The target was a fibronectin type-III domain of usherin, a protein linked to Usher syndrome. Its binding site ran across several beta strands and nearby loops, mixing exposed hydrophobic side chains with polar and acidic ones.

Target sequence: HVDSPVLTVLDSRTIHIQWKQPRKISGILERYVLYMSNHTHDFTIWSVIYNSTELFQDHMLQYVLPGNKYLIKLGACTGGGCTVSEASEALTDED

Starting minibinder, 81 residues: QSRRERRERIFDIAWRWAKRRAEALGVPVKPREEISLEELIEMLKRLRKRARESGESAQAVAAFDALIELLERDARELAAQ

Here is the predicted structure of the unmutated complex.
């Protein structure tokens, strides 16, 4: 029940990521985590690119490679664990 | 056209970014339709200064830098027209 994040490519190396607070969550929301994958391992390896207790609902991802496809998904985390969204896709501009 | 639409999208993202962070600090924020490009840049610079002073991460400060740079570029392009 976590909606996928909305991705906006701002330039060839910058992606703005925004999301909604989950509507149904078991427990107290403590942090948001963003996971990213690219084509290097056929989108099978996910890295944590953001992990914060500040509970802001957006993040500025910088220094990604131009002309590349990225998949990004959101984790909403309580003390009992994280619920992870489906992935959203962004294709960065070429330089 | 595409360039104007991009400027408006960047402005909206920057305003929402600033609004969320200013509200967390209890700082008043002008409505989207009342704030000028120059006022938004100034607000982002003030928020960046507060982030630096509070010891926020280099990543958090860099996000302000990225938005300020994009908006300042837009301001220069508009002034050249």
């Amino acid at each position: 029940h976590v909606d996928s994040p909305v991705l906006t490519v701002l330039d060839s190396r910058t992606i703005h990521i925004q999301w909604k607070q989950p509507r149904k969550i078991s427990g107290i929301l403590e942090r948001y985590v963003l996971y990213m994958s690219n084509h290097t391992h056929d989108f099978t390896i996910w890295s944590v690119i953001y992990n914060s207790t500040e509970l802001f609902q957006d993040h500025m991802l910088q220094y990604v490679l131009p002309g590349n496809k990225y998949l990004i998904k959101l984790g909403a985390c309580t003390g009992g664990g994280c619920t992870v969204s489906e992935a959203s896709e962004a294709l960065t501009d070429e330089d | 056209q595409s360039r104007r639409e991009r400027r408006e999208r960047i402005f909206d993202i920057a305003w929402r970014w600033a609004k969320r962070r200013a509200e967390a600090l209890g700082v008043p924020v002008k409505p989207r339709e009342e704030i000028s490009l120059e006022e938004l840049i100034e607000m982002l610079k003030r928020l960046r200064k507060r982030a630096r002073e509070s010891g926020e991460s280099a990543q958090a400060v860099a996000a302000f830098d990225a938005l300020i740079e994009l908006l300042e570029r837009d301001a220069r392009e508009l002034a050249a027209q």

The binder faced the site with helices 1 and 3 and a loop. Each variant was made from the best design so far, the current lead, and compared with it. All structures here were computer models, and the outcomes were predictions drawn from them rather than measurements.

## Variant 1: R6A and R20K

In helix 1, R6 touched target L10 and hydrogen-bonded to its backbone, while R20 formed a salt bridge with target D58. Replacing both was expected to hurt binding badly. The binder could not be placed reliably, so neither replacement could be singled out.

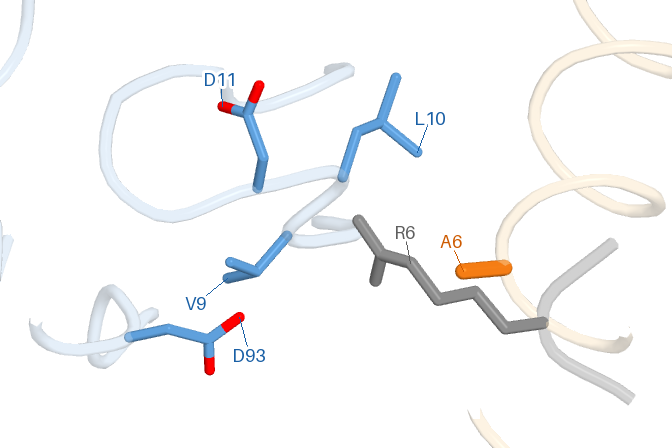
R6A near target V9, L10, D11 and D93, with the old side chain gray, the new one orange and target residues blue. The close-ups each come from a single predicted structure, whose polar contacts are dashed; only those that persist from model to model count as bonds in the text.

## Variant 2: R6M and R20K

Here methionine replaced the arginine beside target L10, again alongside R20K. This pair was also expected to hurt. The binder sat differently, with M6 grazing target D58 and M60 and K20 lacking a steady partner. The arginines' polar contacts may have helped orient helix 1.

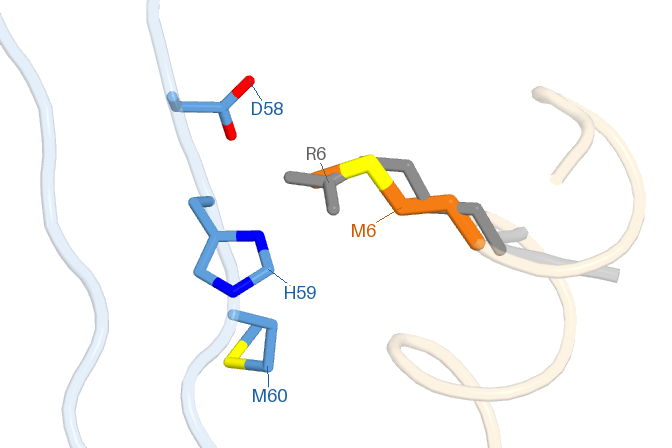
R6M near target D58, H59 and M60, with the old binder laid onto the new pose.

## Variant 3: A66L and L67Q

In helix 3, A66 brushed target Q62 and L67 rested on target M60. The replacements were expected to hurt severely, leaving the starting design in the lead. No dependable pose emerged. Leucine may have crowded the interface, or polar glutamine may have suited the methionine poorly.

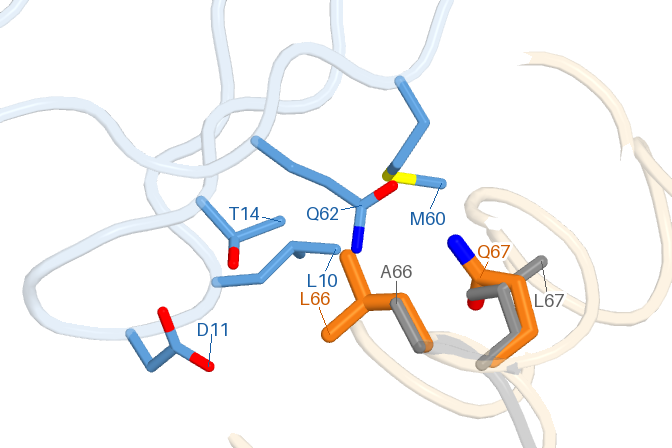
A66L and L67Q laid onto the earlier pose, near target L10, M60 and Q62.

## Variant 4: R9L and L67P

Binder R9, in helix 1, lay against target T8, and binder L67 against target M60. Together, these replacements were expected to help greatly, and the variant became the current lead.

L9 reached both T8 and L10 on the target, plausibly a better hydrophobic match, while P67 stayed on target M60. Binder I10 took over from L70 in contacting target L10, binder A66 met target M60, and binder E69 hydrogen-bonded to target Q62. Proline usually disrupts helices, but here it may have adjusted how helix 3 sat. Neither replacement was tested alone.

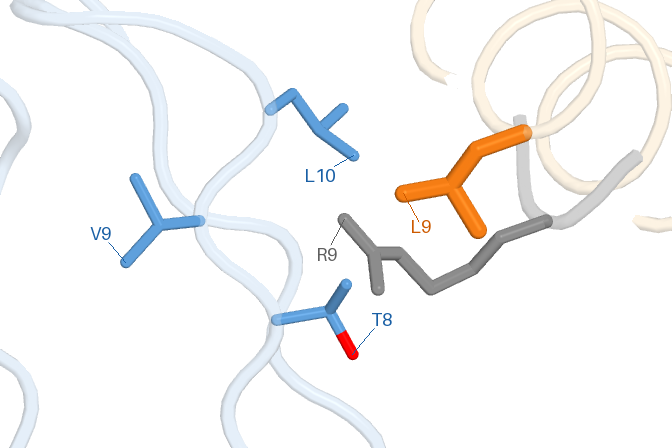
R9L beside target T8, V9 and L10.

## Variant 5: I10M and W17I

In helix 1, I10 contacted target L10 and W17 contacted target M60. Predicted binding hardly moved, and the lead was kept. M10 now touched target M60, while the smaller I17 only skimmed it and target D58. New contacts, including a hydrogen bond from binder S57 to target E54, may have offset losses such as binder R21's salt bridge to target D58.

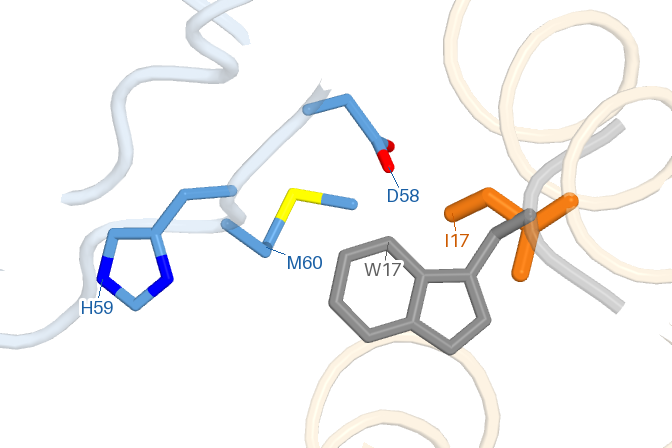
W17I beside target D58, H59 and M60.

## Variant 6: A24Y and P67I

Binder A24, in helix 1, sat against target F56, and binder P67 against target M60. The larger side chains were expected to hurt a great deal. Both kept their partners, but binder L9 and I10 lost target L10, and binder A66 lost target M60. Despite gains elsewhere on helix 3, either replacement could have disturbed the overall fit.

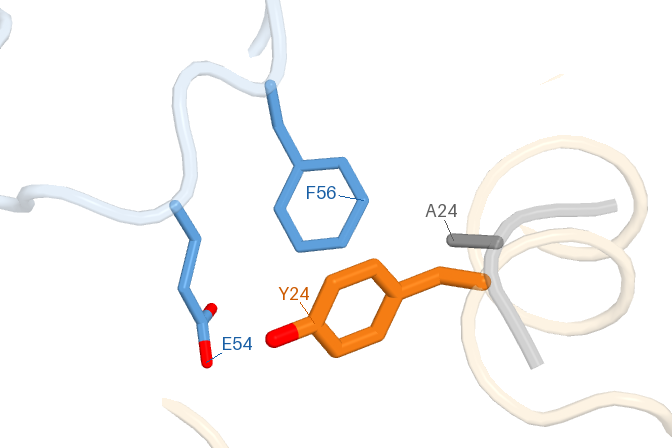
A24Y beside target E54 and F56.

## Variant 7: E69K

E69, in helix 3, hydrogen-bonded to target Q62 and Y63. Reversing its charge was expected to hurt sharply. K69 made only glancing contact with them, and binder W17 and A24 lost their packing too. Glutamate accepts hydrogen bonds whereas lysine's side chain donates them, so this spot probably favored an acceptor.

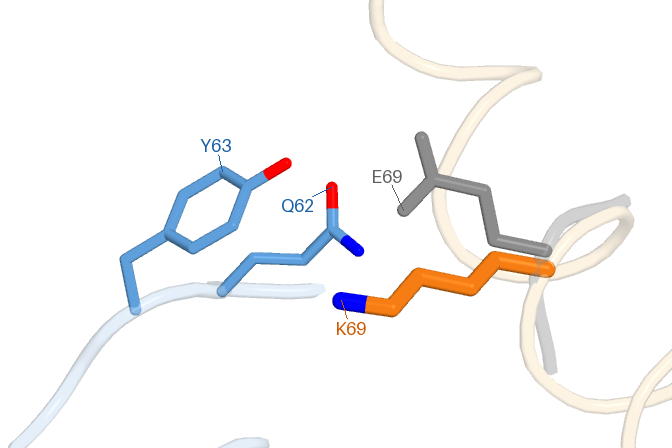
E69K beside target Q62 and Y63.

## Variant 8: W17F

Binder W17 leaned on target M60. Phenylalanine in its place was expected to hurt. The smaller ring only brushed target D58, and binder P67 also lost touch with target M60. Poorer coverage of that methionine was a likely cost.

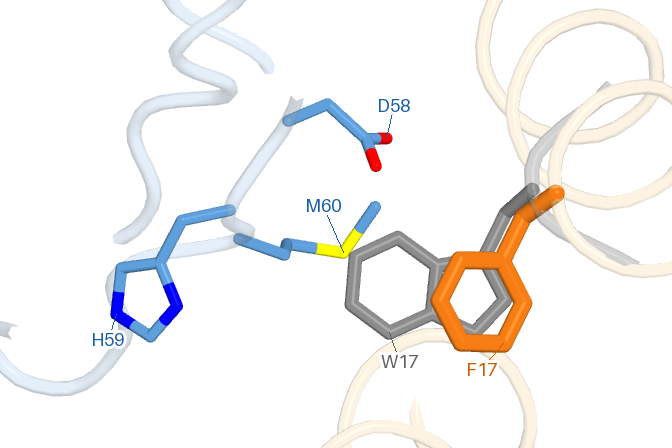
W17F beside target D58, H59 and M60.

## Variant 9: R21H

R21, in helix 1, lay along target F56 and formed a salt bridge with target D58. This single replacement was expected to hurt greatly. H21 kept the aromatic contact but lost the bridge, suggesting that arginine's reach and charge mattered. Histidine is shorter and mostly neutral.

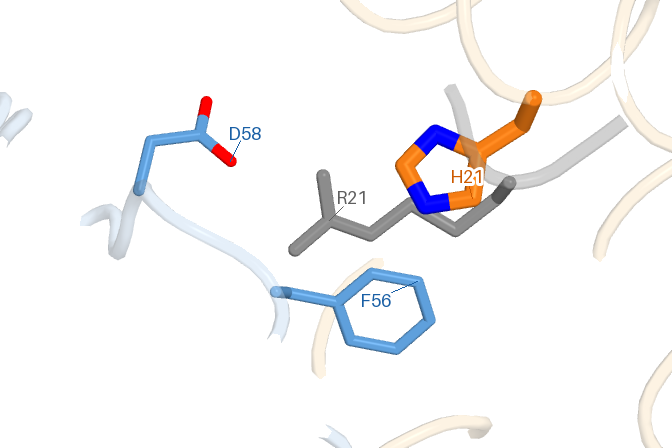
R21H beside target F56 and D58.

## Variant 10: Q59T and A66M

In helix 3, Q59 lightly touched target Y50, N51 and S52, while A66 nestled against target M60 and Q62. The pair of replacements was expected to hurt badly. Modeling gave no trustworthy pose, so contacts could not explain the result.

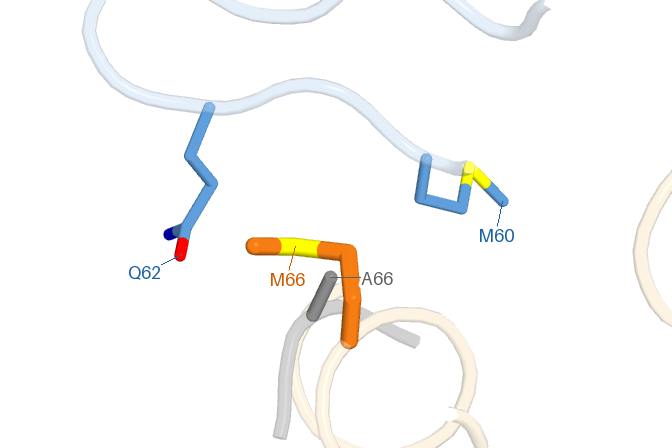
A66M near target M60 and Q62.

## Variant 11: Q59H and A66M

Histidine now replaced the glutamine near target Y50, with A66M repeated beside target M60. Again the changes were expected to hurt severely, and the binder's placement was uncertain. Every variant that enlarged A66 fared poorly, hinting at a tight space, although each carried a second replacement.

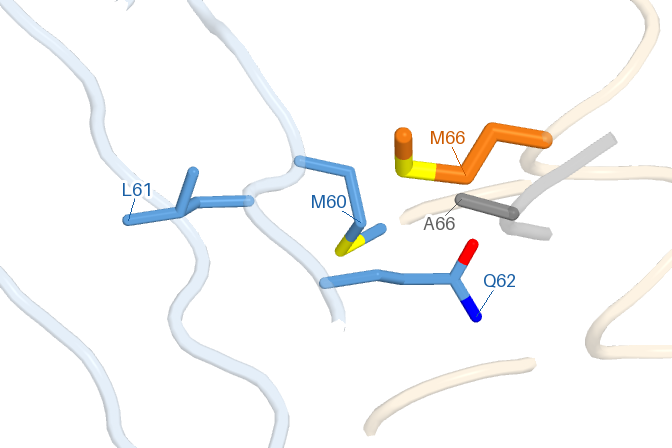
A66M near target M60, L61 and Q62.

## Variant 12: I13Y and R73Y

I13, in helix 1, touched target T8 and H16, and R73, in helix 3, paired with target D11. Two tyrosines were expected to hurt substantially. The binder shifted, bringing Y13 onto target D58 and M60 and leaving Y73 without a lasting contact. Binder R20 and R21 lost their salt bridges to target D58, though other bridges formed. Added bulk, lost charge or both could have been responsible.

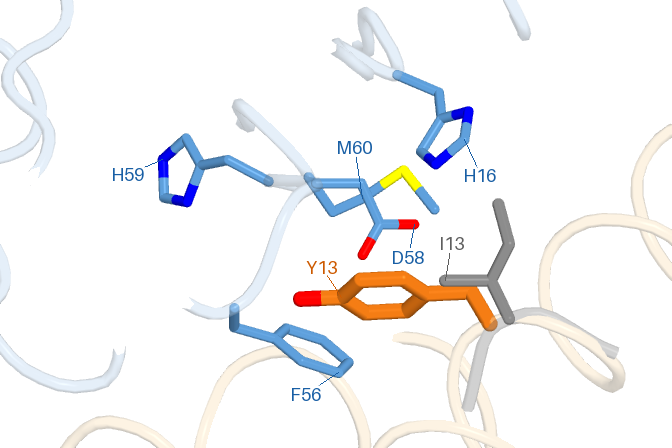
I13Y near target H16, D58 and M60, with the old binder laid onto the new pose.

## Variant 13: L9S and R21F

Binder L9 covered target T8 and L10, while binder R21 engaged target F56 and D58. Replacing them was expected to hurt heavily. No reliable pose was found, but serine offers little hydrophobic surface and phenylalanine cannot form a salt bridge, so both may have contributed.

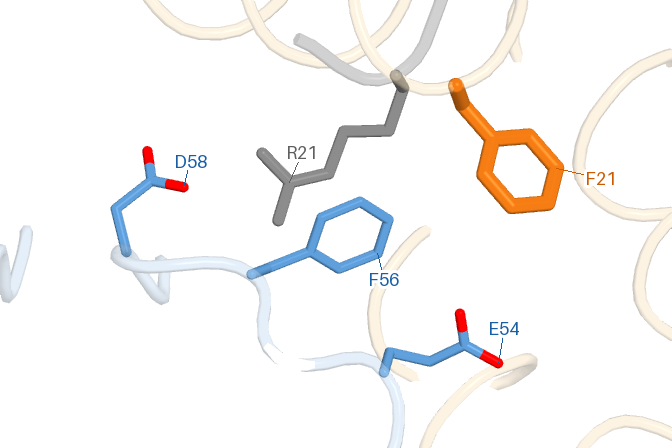
R21F near target E54, F56 and D58.

## Variant 14: I10R and W17F

Binder I10 and W17 rested on target L10 and M60, respectively. This combination was expected to help, and it became the current lead. R10 kept the contact with target L10 and added a hydrogen bond to its backbone, while binder R6 bonded to the backbone of target V9. F17 merely grazed target D58. Since W17F alone had been unfavorable, the gain probably came from arginine, which combines a nonpolar stem with a hydrogen-bonding tip.

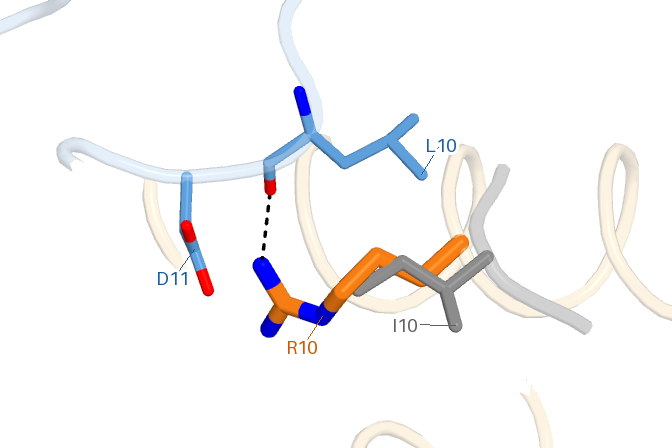
I10R beside target L10 and D11.

## Variant 15: E56L

The binder's loop residue E56 scarcely reached target F56. Leucine there was expected to help, and it was carried into the current lead. L56 settled against the ring, as did binder A24, and binder R21 gained a hydrogen bond to the backbone of target D58. A hydrophobic side chain likely suited the exposed phenylalanine better than a charged one.

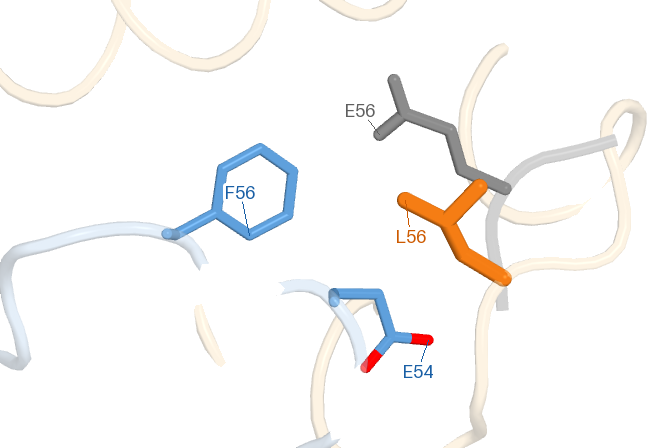
E56L beside target E54 and F56.

## Variant 16: A60E

A60, in helix 3, touched target E54. Glutamate was expected to make little difference and was not kept. E60 hydrogen-bonded to target Y50 and S52 and touched target E54 and F56, but binder S57 lost its hydrogen bonds to target E54. The gains and losses may have canceled out.

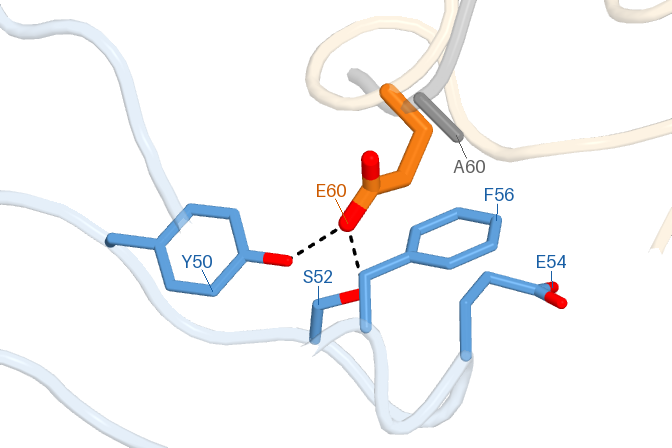
A60E beside target Y50, S52, E54 and F56.

## Variant 17: A24V

Binder A24 lay against target F56. Valine was expected neither to help nor to hurt, so the lead stood. V24 touched the same ring, and its extra bulk apparently added little.

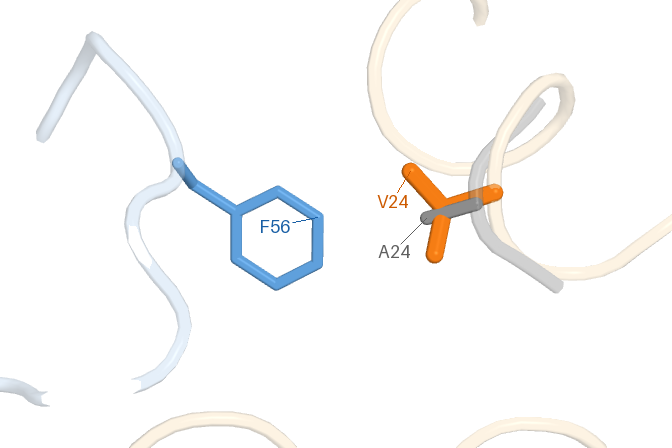
A24V beside target F56.

## The overall picture

The best design was variant 15, carrying R9L, I10R, W17F, E56L and L67P. It was predicted to bind far better than the start, with a confidently modeled interface.

Final sequence: QSRRERRELRFDIAWRFAKRRAEALGVPVKPREEISLEELIEMLKRLRKRARESGLSAQAVAAFDAPIELLERDARELAAQ

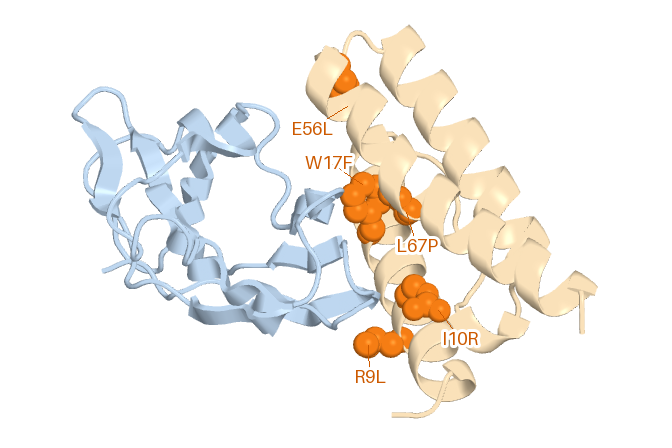
The final complex, with the target pale blue, the binder pale orange and side chains that differ from the start as orange spheres.

The predictions favored hydrophobic cover for the target's exposed nonpolar residues: binder L9, I13 and L70 around target L10, binder A24 and L56 on target F56, and compact binder A66 and P67 against target M60.

Around these patches, they favored well-placed polar partners. Binder arginines at 6 and 10 bonded to the target's backbone, those at 20 and 21 paired with target D58, and the one at 73 paired with target D11. Binder E69 supplied an acceptor for target Q62 and Y63.

The clearest things to avoid were reversing the charge at binder position 69 and losing the salt bridge at 21. Paired replacements also argued, less directly, against extra bulk at 13 or 66 and against giving up the arginines at 6 and 20 together.